The target is a DJ-1/PfpI domain-containing protein from Agaricomycetes.

Target sequence: MSTRKNVLFVFTSVDKNLLGNPSGWYLPEGAHPYYVLSPKHNITFASPKGPNPPVDSVSIDQFKDDDECVKFLGDSVAQKFLAEAKKLSDVNAKDYDAVLYVGGCITPRFPVHKRLEAEQASLNGFF

Starting minibinder: ENESERDEIRFREERERVGGTIYLRVQGYIVRTGRLYPPLEMEMSVDMEEDMEEIKRRFIRSMEEANERARR

Nothing here is measured in a lab: the structures and the effect of every edit are computer predictions.

We begin with S45N+E54Y+S62D. On the binder's third strand, S45 pairs backbones with target D97. On its helix, E54 rests against target V36, and S62 hydrogen-bonds to target H32 and D66. The step is predicted to be helpful and gives us a new parent sequence. The pose shifts, and N45 adds a hydrogen bond to target D97. Y54 stays on target V36, while D62 keeps its H32 bond but puts negative charge near D66. The added bond may help, though we cannot separate the edits.

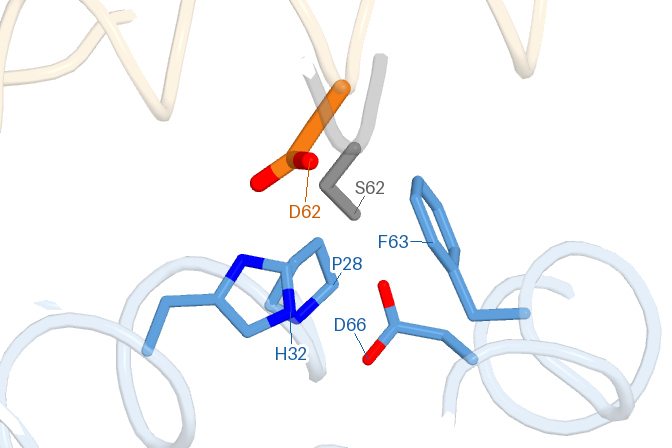
S62D, with the old side chain gray, the new one orange, and target P28, H32, F63 and D66 blue. The close-ups each come from a single predicted structure, whose polar contacts are dashed; only those that persist from model to model count as bonds in the text.

Next comes M44R+M63F+R69I. Strand residue M44 lies against target A98 and L100; on the helix, M63 grazes target Y26 and R69 bonds to target Q62's backbone. This is predicted to be harmful. The new phenylalanine meets target Y26 and E29, but R44 retains only target A98. A charge probably suits that nonpolar patch poorly.

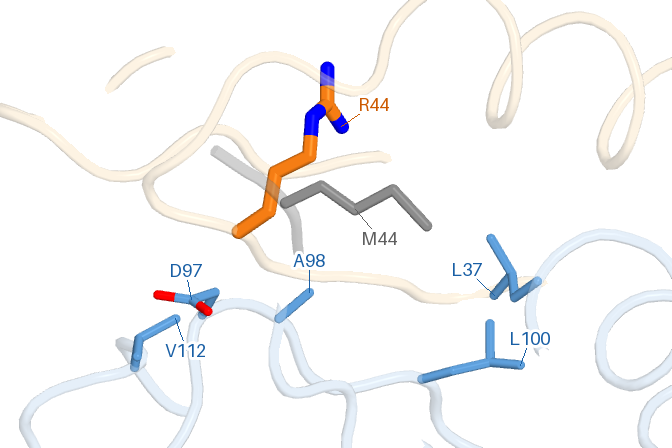
M44R among target L37, D97, A98 and L100.

Now consider Q27N+E41T. Q27, on the second strand, has no stable target contact, while E41 pairs backbones with target Y101. The combination is predicted to be harmful. T41 keeps the pairing and N27 still lacks a partner. The pose moves and contacts drop out elsewhere, with no obvious local cause.

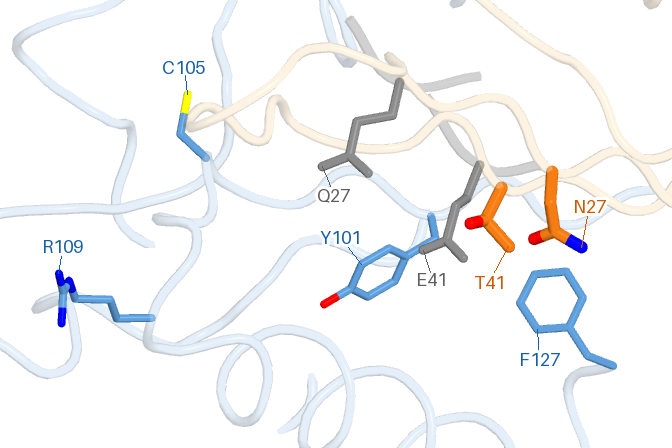
Q27N+E41T, with target Y101, C105 and R109.

Q27R+F59N+A66K edits the same noncontacting glutamine along with two helix residues: F59, against target E29, and A66, brushing target F63. It is predicted to be very harmful. No reliable complex emerges, so we cannot read new contacts. Losing the aromatic ring or crowding in a lysine could be responsible.

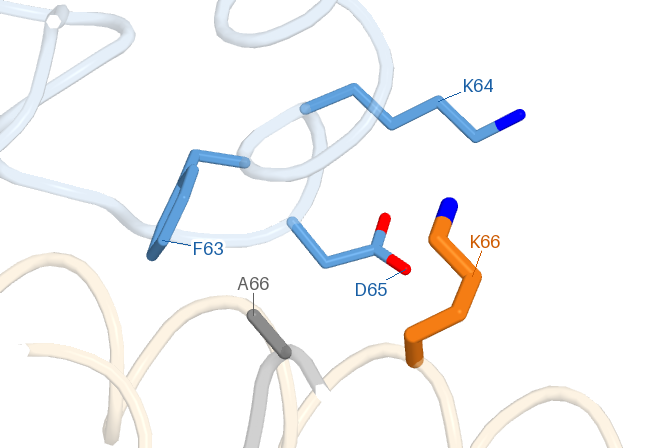
A66K laid onto the parent's pose, near target F63, K64 and D65.

What about M48E+R69S? Loop residue M48 nestles among target K5, H41, D97 and A98, and R69 bonds to target Q62. The pair is predicted to be strongly harmful. E48 makes a salt bridge to target K5 and a hydrogen bond to H41, but the packing disappears, and S69 holds nothing steadily. Polar contacts seem a poor substitute for methionine's nonpolar bulk.

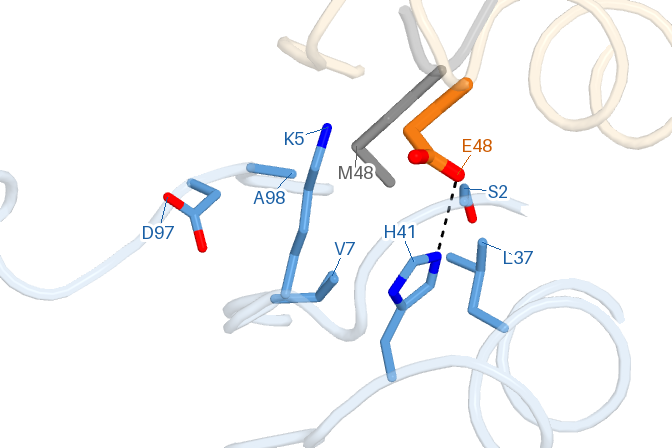
M48E among target K5, H41, D97 and A98.

In V18D+L40E+D47E, V18 on the first strand has no lasting target contact, L40 on the third skims target E29, and loop residue D47 forms a salt bridge with target K5. The step is predicted to be severely harmful, leaving no trustworthy pose. E40 might repel target E29, or D18 might disturb the binder's fold.

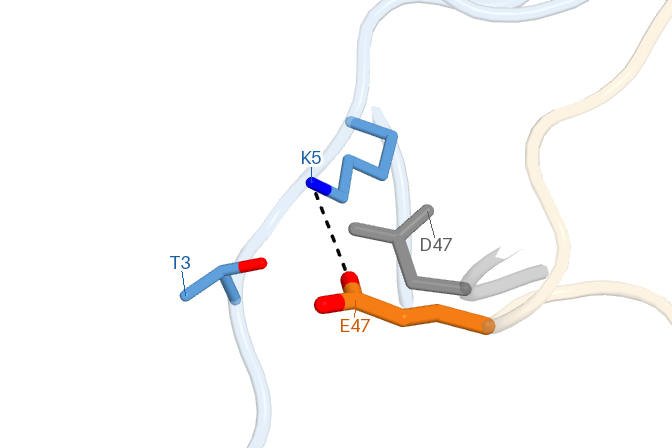
D47E beside target T3 and K5.

Q27P+D51L pairs another edit at the noncontacting Q27 with one in the helix, where D51 touches target L37, salt-bridges K40 and hydrogen-bonds H41. This is predicted to be very harmful, and the binder's placement becomes uncertain. Leucine cannot make those polar bonds, and proline may break the strand.

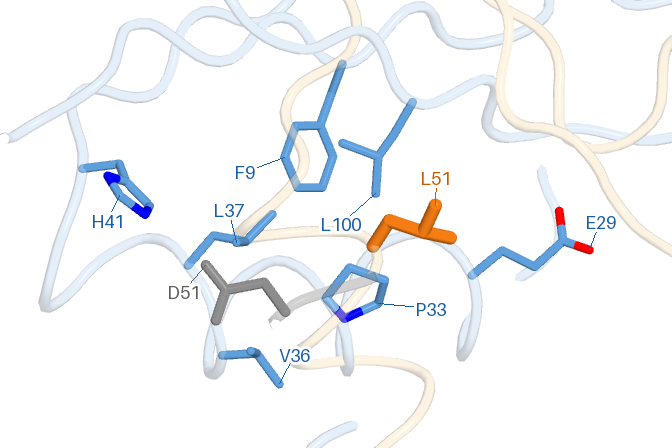
D51L laid onto the parent's pose, near target V36, L37 and H41.

Take M42H+D47L. Strand residue M42 leans on target L100, while D47 pairs with the charge of target K5. The edits are predicted to be highly harmful, and no dependable pose results. Plausibly both are mismatched, with a polar ring facing leucine and a nonpolar chain facing lysine.

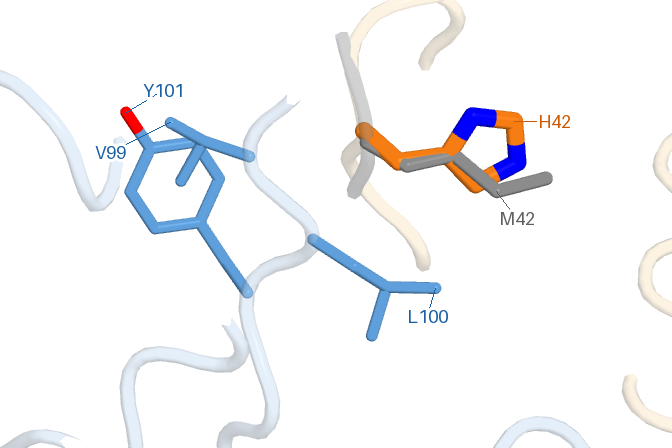
M42H beside target V99, L100 and Y101.

V18R+D47V+D51T replaces the noncontacting V18 and the two aspartates that bridge to target K5 and K40. It is predicted to be very harmful. The binder finds no convincing position, perhaps because both salt bridges are removed, though a charge at its position 18 may also matter.

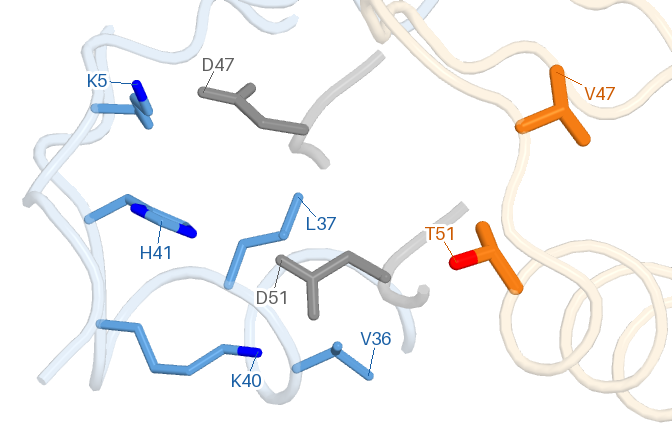
D47V+D51T laid onto the parent's pose, near target K5, K40 and H41.

We return to the helix with R58N+F59R. R58 bonds to target H32 and salt-bridges D66 and E68, while F59 lies against target E29. The step is predicted to be harmful. R59 gains a salt bridge to target E29, but N58 merely brushes target V36. The new bridge apparently cannot repay the network that is lost.

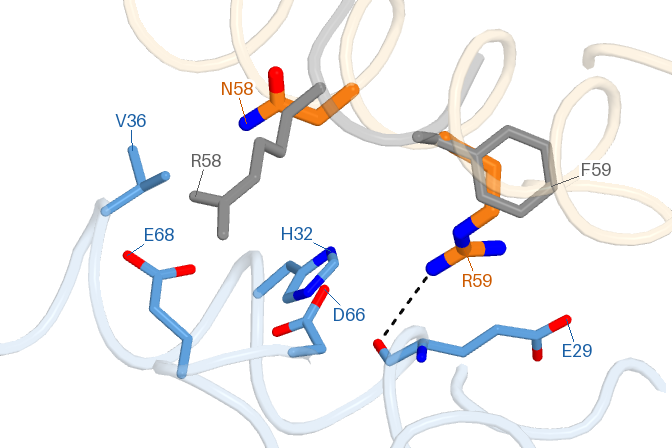
R58N+F59R with target E29, H32, D66 and E68.

On the third strand, L40V+M42H changes L40, lightly touching target E29, and M42, resting on target L100. These edits are predicted to be harmful. V40 now sits against target E29 and H42 still reaches target L100, so the contacts explain little. Histidine may simply be a poorer partner for leucine.

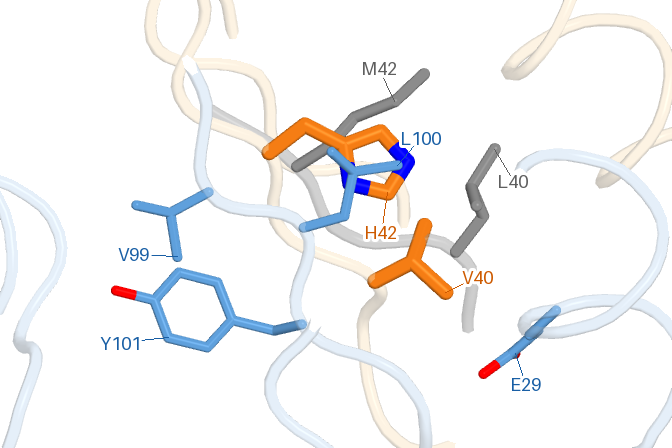
L40V+M42H with target E29, V99, L100 and Y101.

Then we have P38L+M42F. Loop residue P38 contacts target G104, and M42 contacts target L100. The result is predicted to be harmful, although L38 adds target G103 and F42 adds target V99. The pose shifts, and binder M44 and N45 lose contacts, suggesting that extra bulk unsettles the strand.

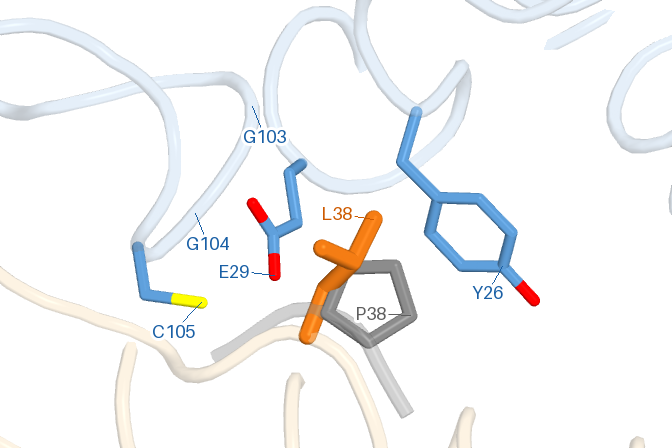
P38L near target Y26, G103 and G104.

N45D+D51L+M63I alters N45, bonded to target D97; D51, bonded to target K40 and H41; and M63, just reaching target Y26. It is predicted to be severely harmful. Without a credible pose we can only infer why: leucine again forfeits the polar bonds at binder position 51.

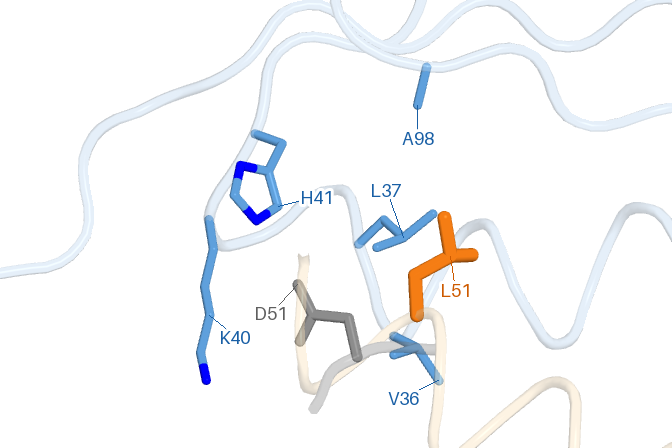
D51L among target L37, K40 and H41.

With P38A+M44K+M48L, we replace the proline on target G104, the methionine on target A98 and L100, and the methionine among target K5, H41, D97 and A98. This is predicted to be strongly harmful. A38 keeps its contact, but K44 retains only target A98 and L48 only target H41. Thinner packing and another charge at binder position 44 are the likely costs.

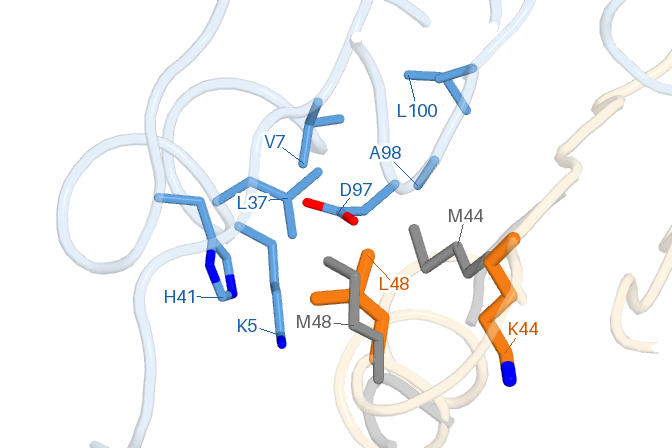
M44K+M48L with target K5, H41, A98 and L100.

Now look at N45E+D62S. N45 hydrogen-bonds to target D97, while D62 bonds to target H32, touches F63 and sits near the like-charged D66. The step is predicted to be helpful, and this becomes the parent sequence. E45 keeps the backbone pairing and gains a salt bridge to target K5, despite the nearby charge of D97. The restored S62 bonds to both target H32 and D66. The new bridge, the relief of repulsion at position 62, or both may explain the gain.

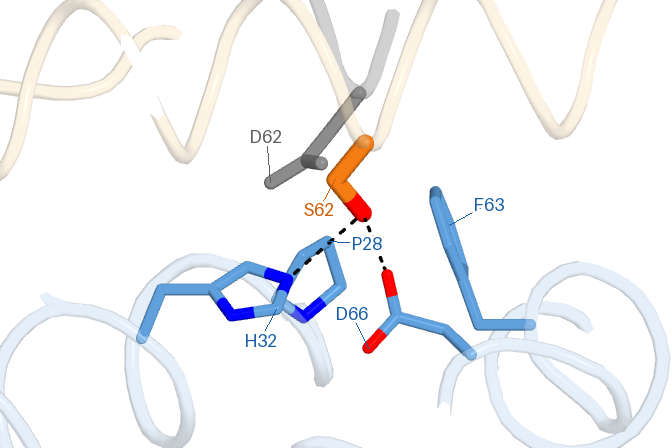
D62S among target P28, H32, F63 and D66.

From that parent sequence comes E43R+I55V. E43 pairs backbones with target V99, and helix residue I55 lies on target P33, V36 and L37. The pair is predicted to be harmless, with no clear gain, and is not kept. R43 preserves the pairing and adds bonds to the backbones of target A93 and Y96, while V55 keeps the isoleucine's partners. The essential contacts seem to survive.

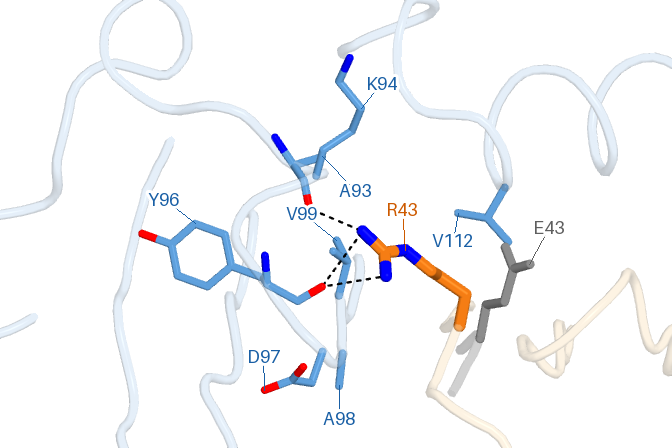
E43R near target A93, Y96, V99 and V112.

E41V+E43Q changes the glutamates whose backbones pair with target Y101 and V99. It is predicted to be harmless, performing about like the parent sequence, which stays. Both pairings persist, and Q43 also hydrogen-bonds to target Y101. The backbone probably does much of the work here.

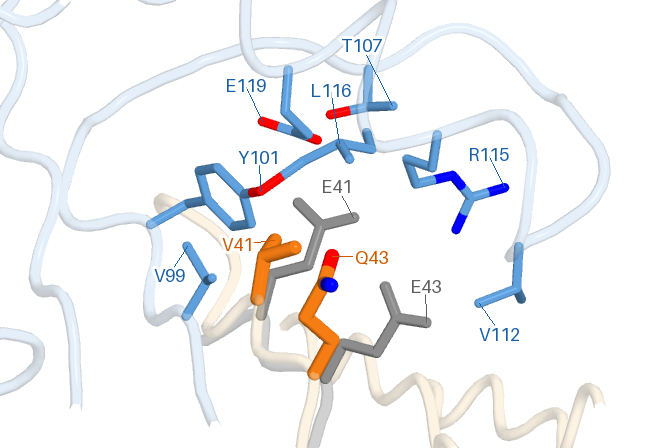
E41V+E43Q with target V99, Y101 and V112.

The best design is therefore the one from the N45E+D62S step. It differs from the start only by S45E+E54Y, yet is predicted to be far better, with a confidently modelled interface.

Final sequence: ENESERDEIRFREERERVGGTIYLRVQGYIVRTGRLYPPLEMEMEVDMEEDMEYIKRRFIRSMEEANERARR

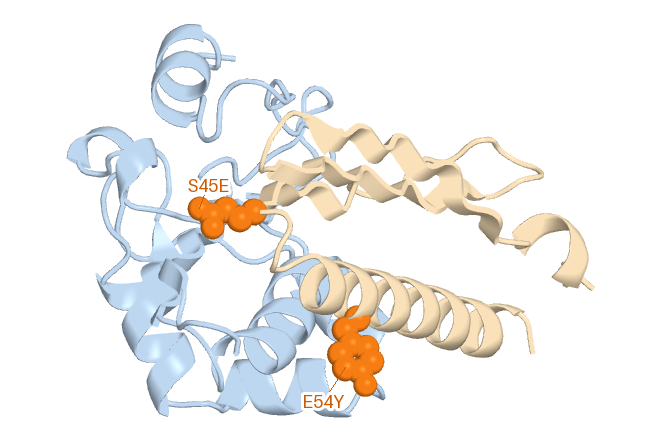
The final complex, with the target pale blue, the binder pale orange, and side chains differing from the start as orange spheres.

So what does this target want? The predictions favor a strand whose positions 41, 43 and 45 pair with the backbones of target Y101, V99 and D97. Position 43 accepts varied polar side chains, whereas 42, 44 and loop position 48 favor flexible, nonpolar methionine. Acids at binder positions 45, 47 and 51 suit target K5, K40 and H41.

Along the helix, the predictions favor tyrosine at 54 and a branched nonpolar residue at 55 against target V36, arginine at 58 for target D66 and E68, phenylalanine at 59 against target P28 and E29, and small, neutral serine at 62 by target H32 and D66.

Because every edit came with others, the warnings are inferences too: the predictions discourage rings at 42, charges at 44 or 48, replacing the aspartates at 47 and 51, and giving up the binder's R58 and F59.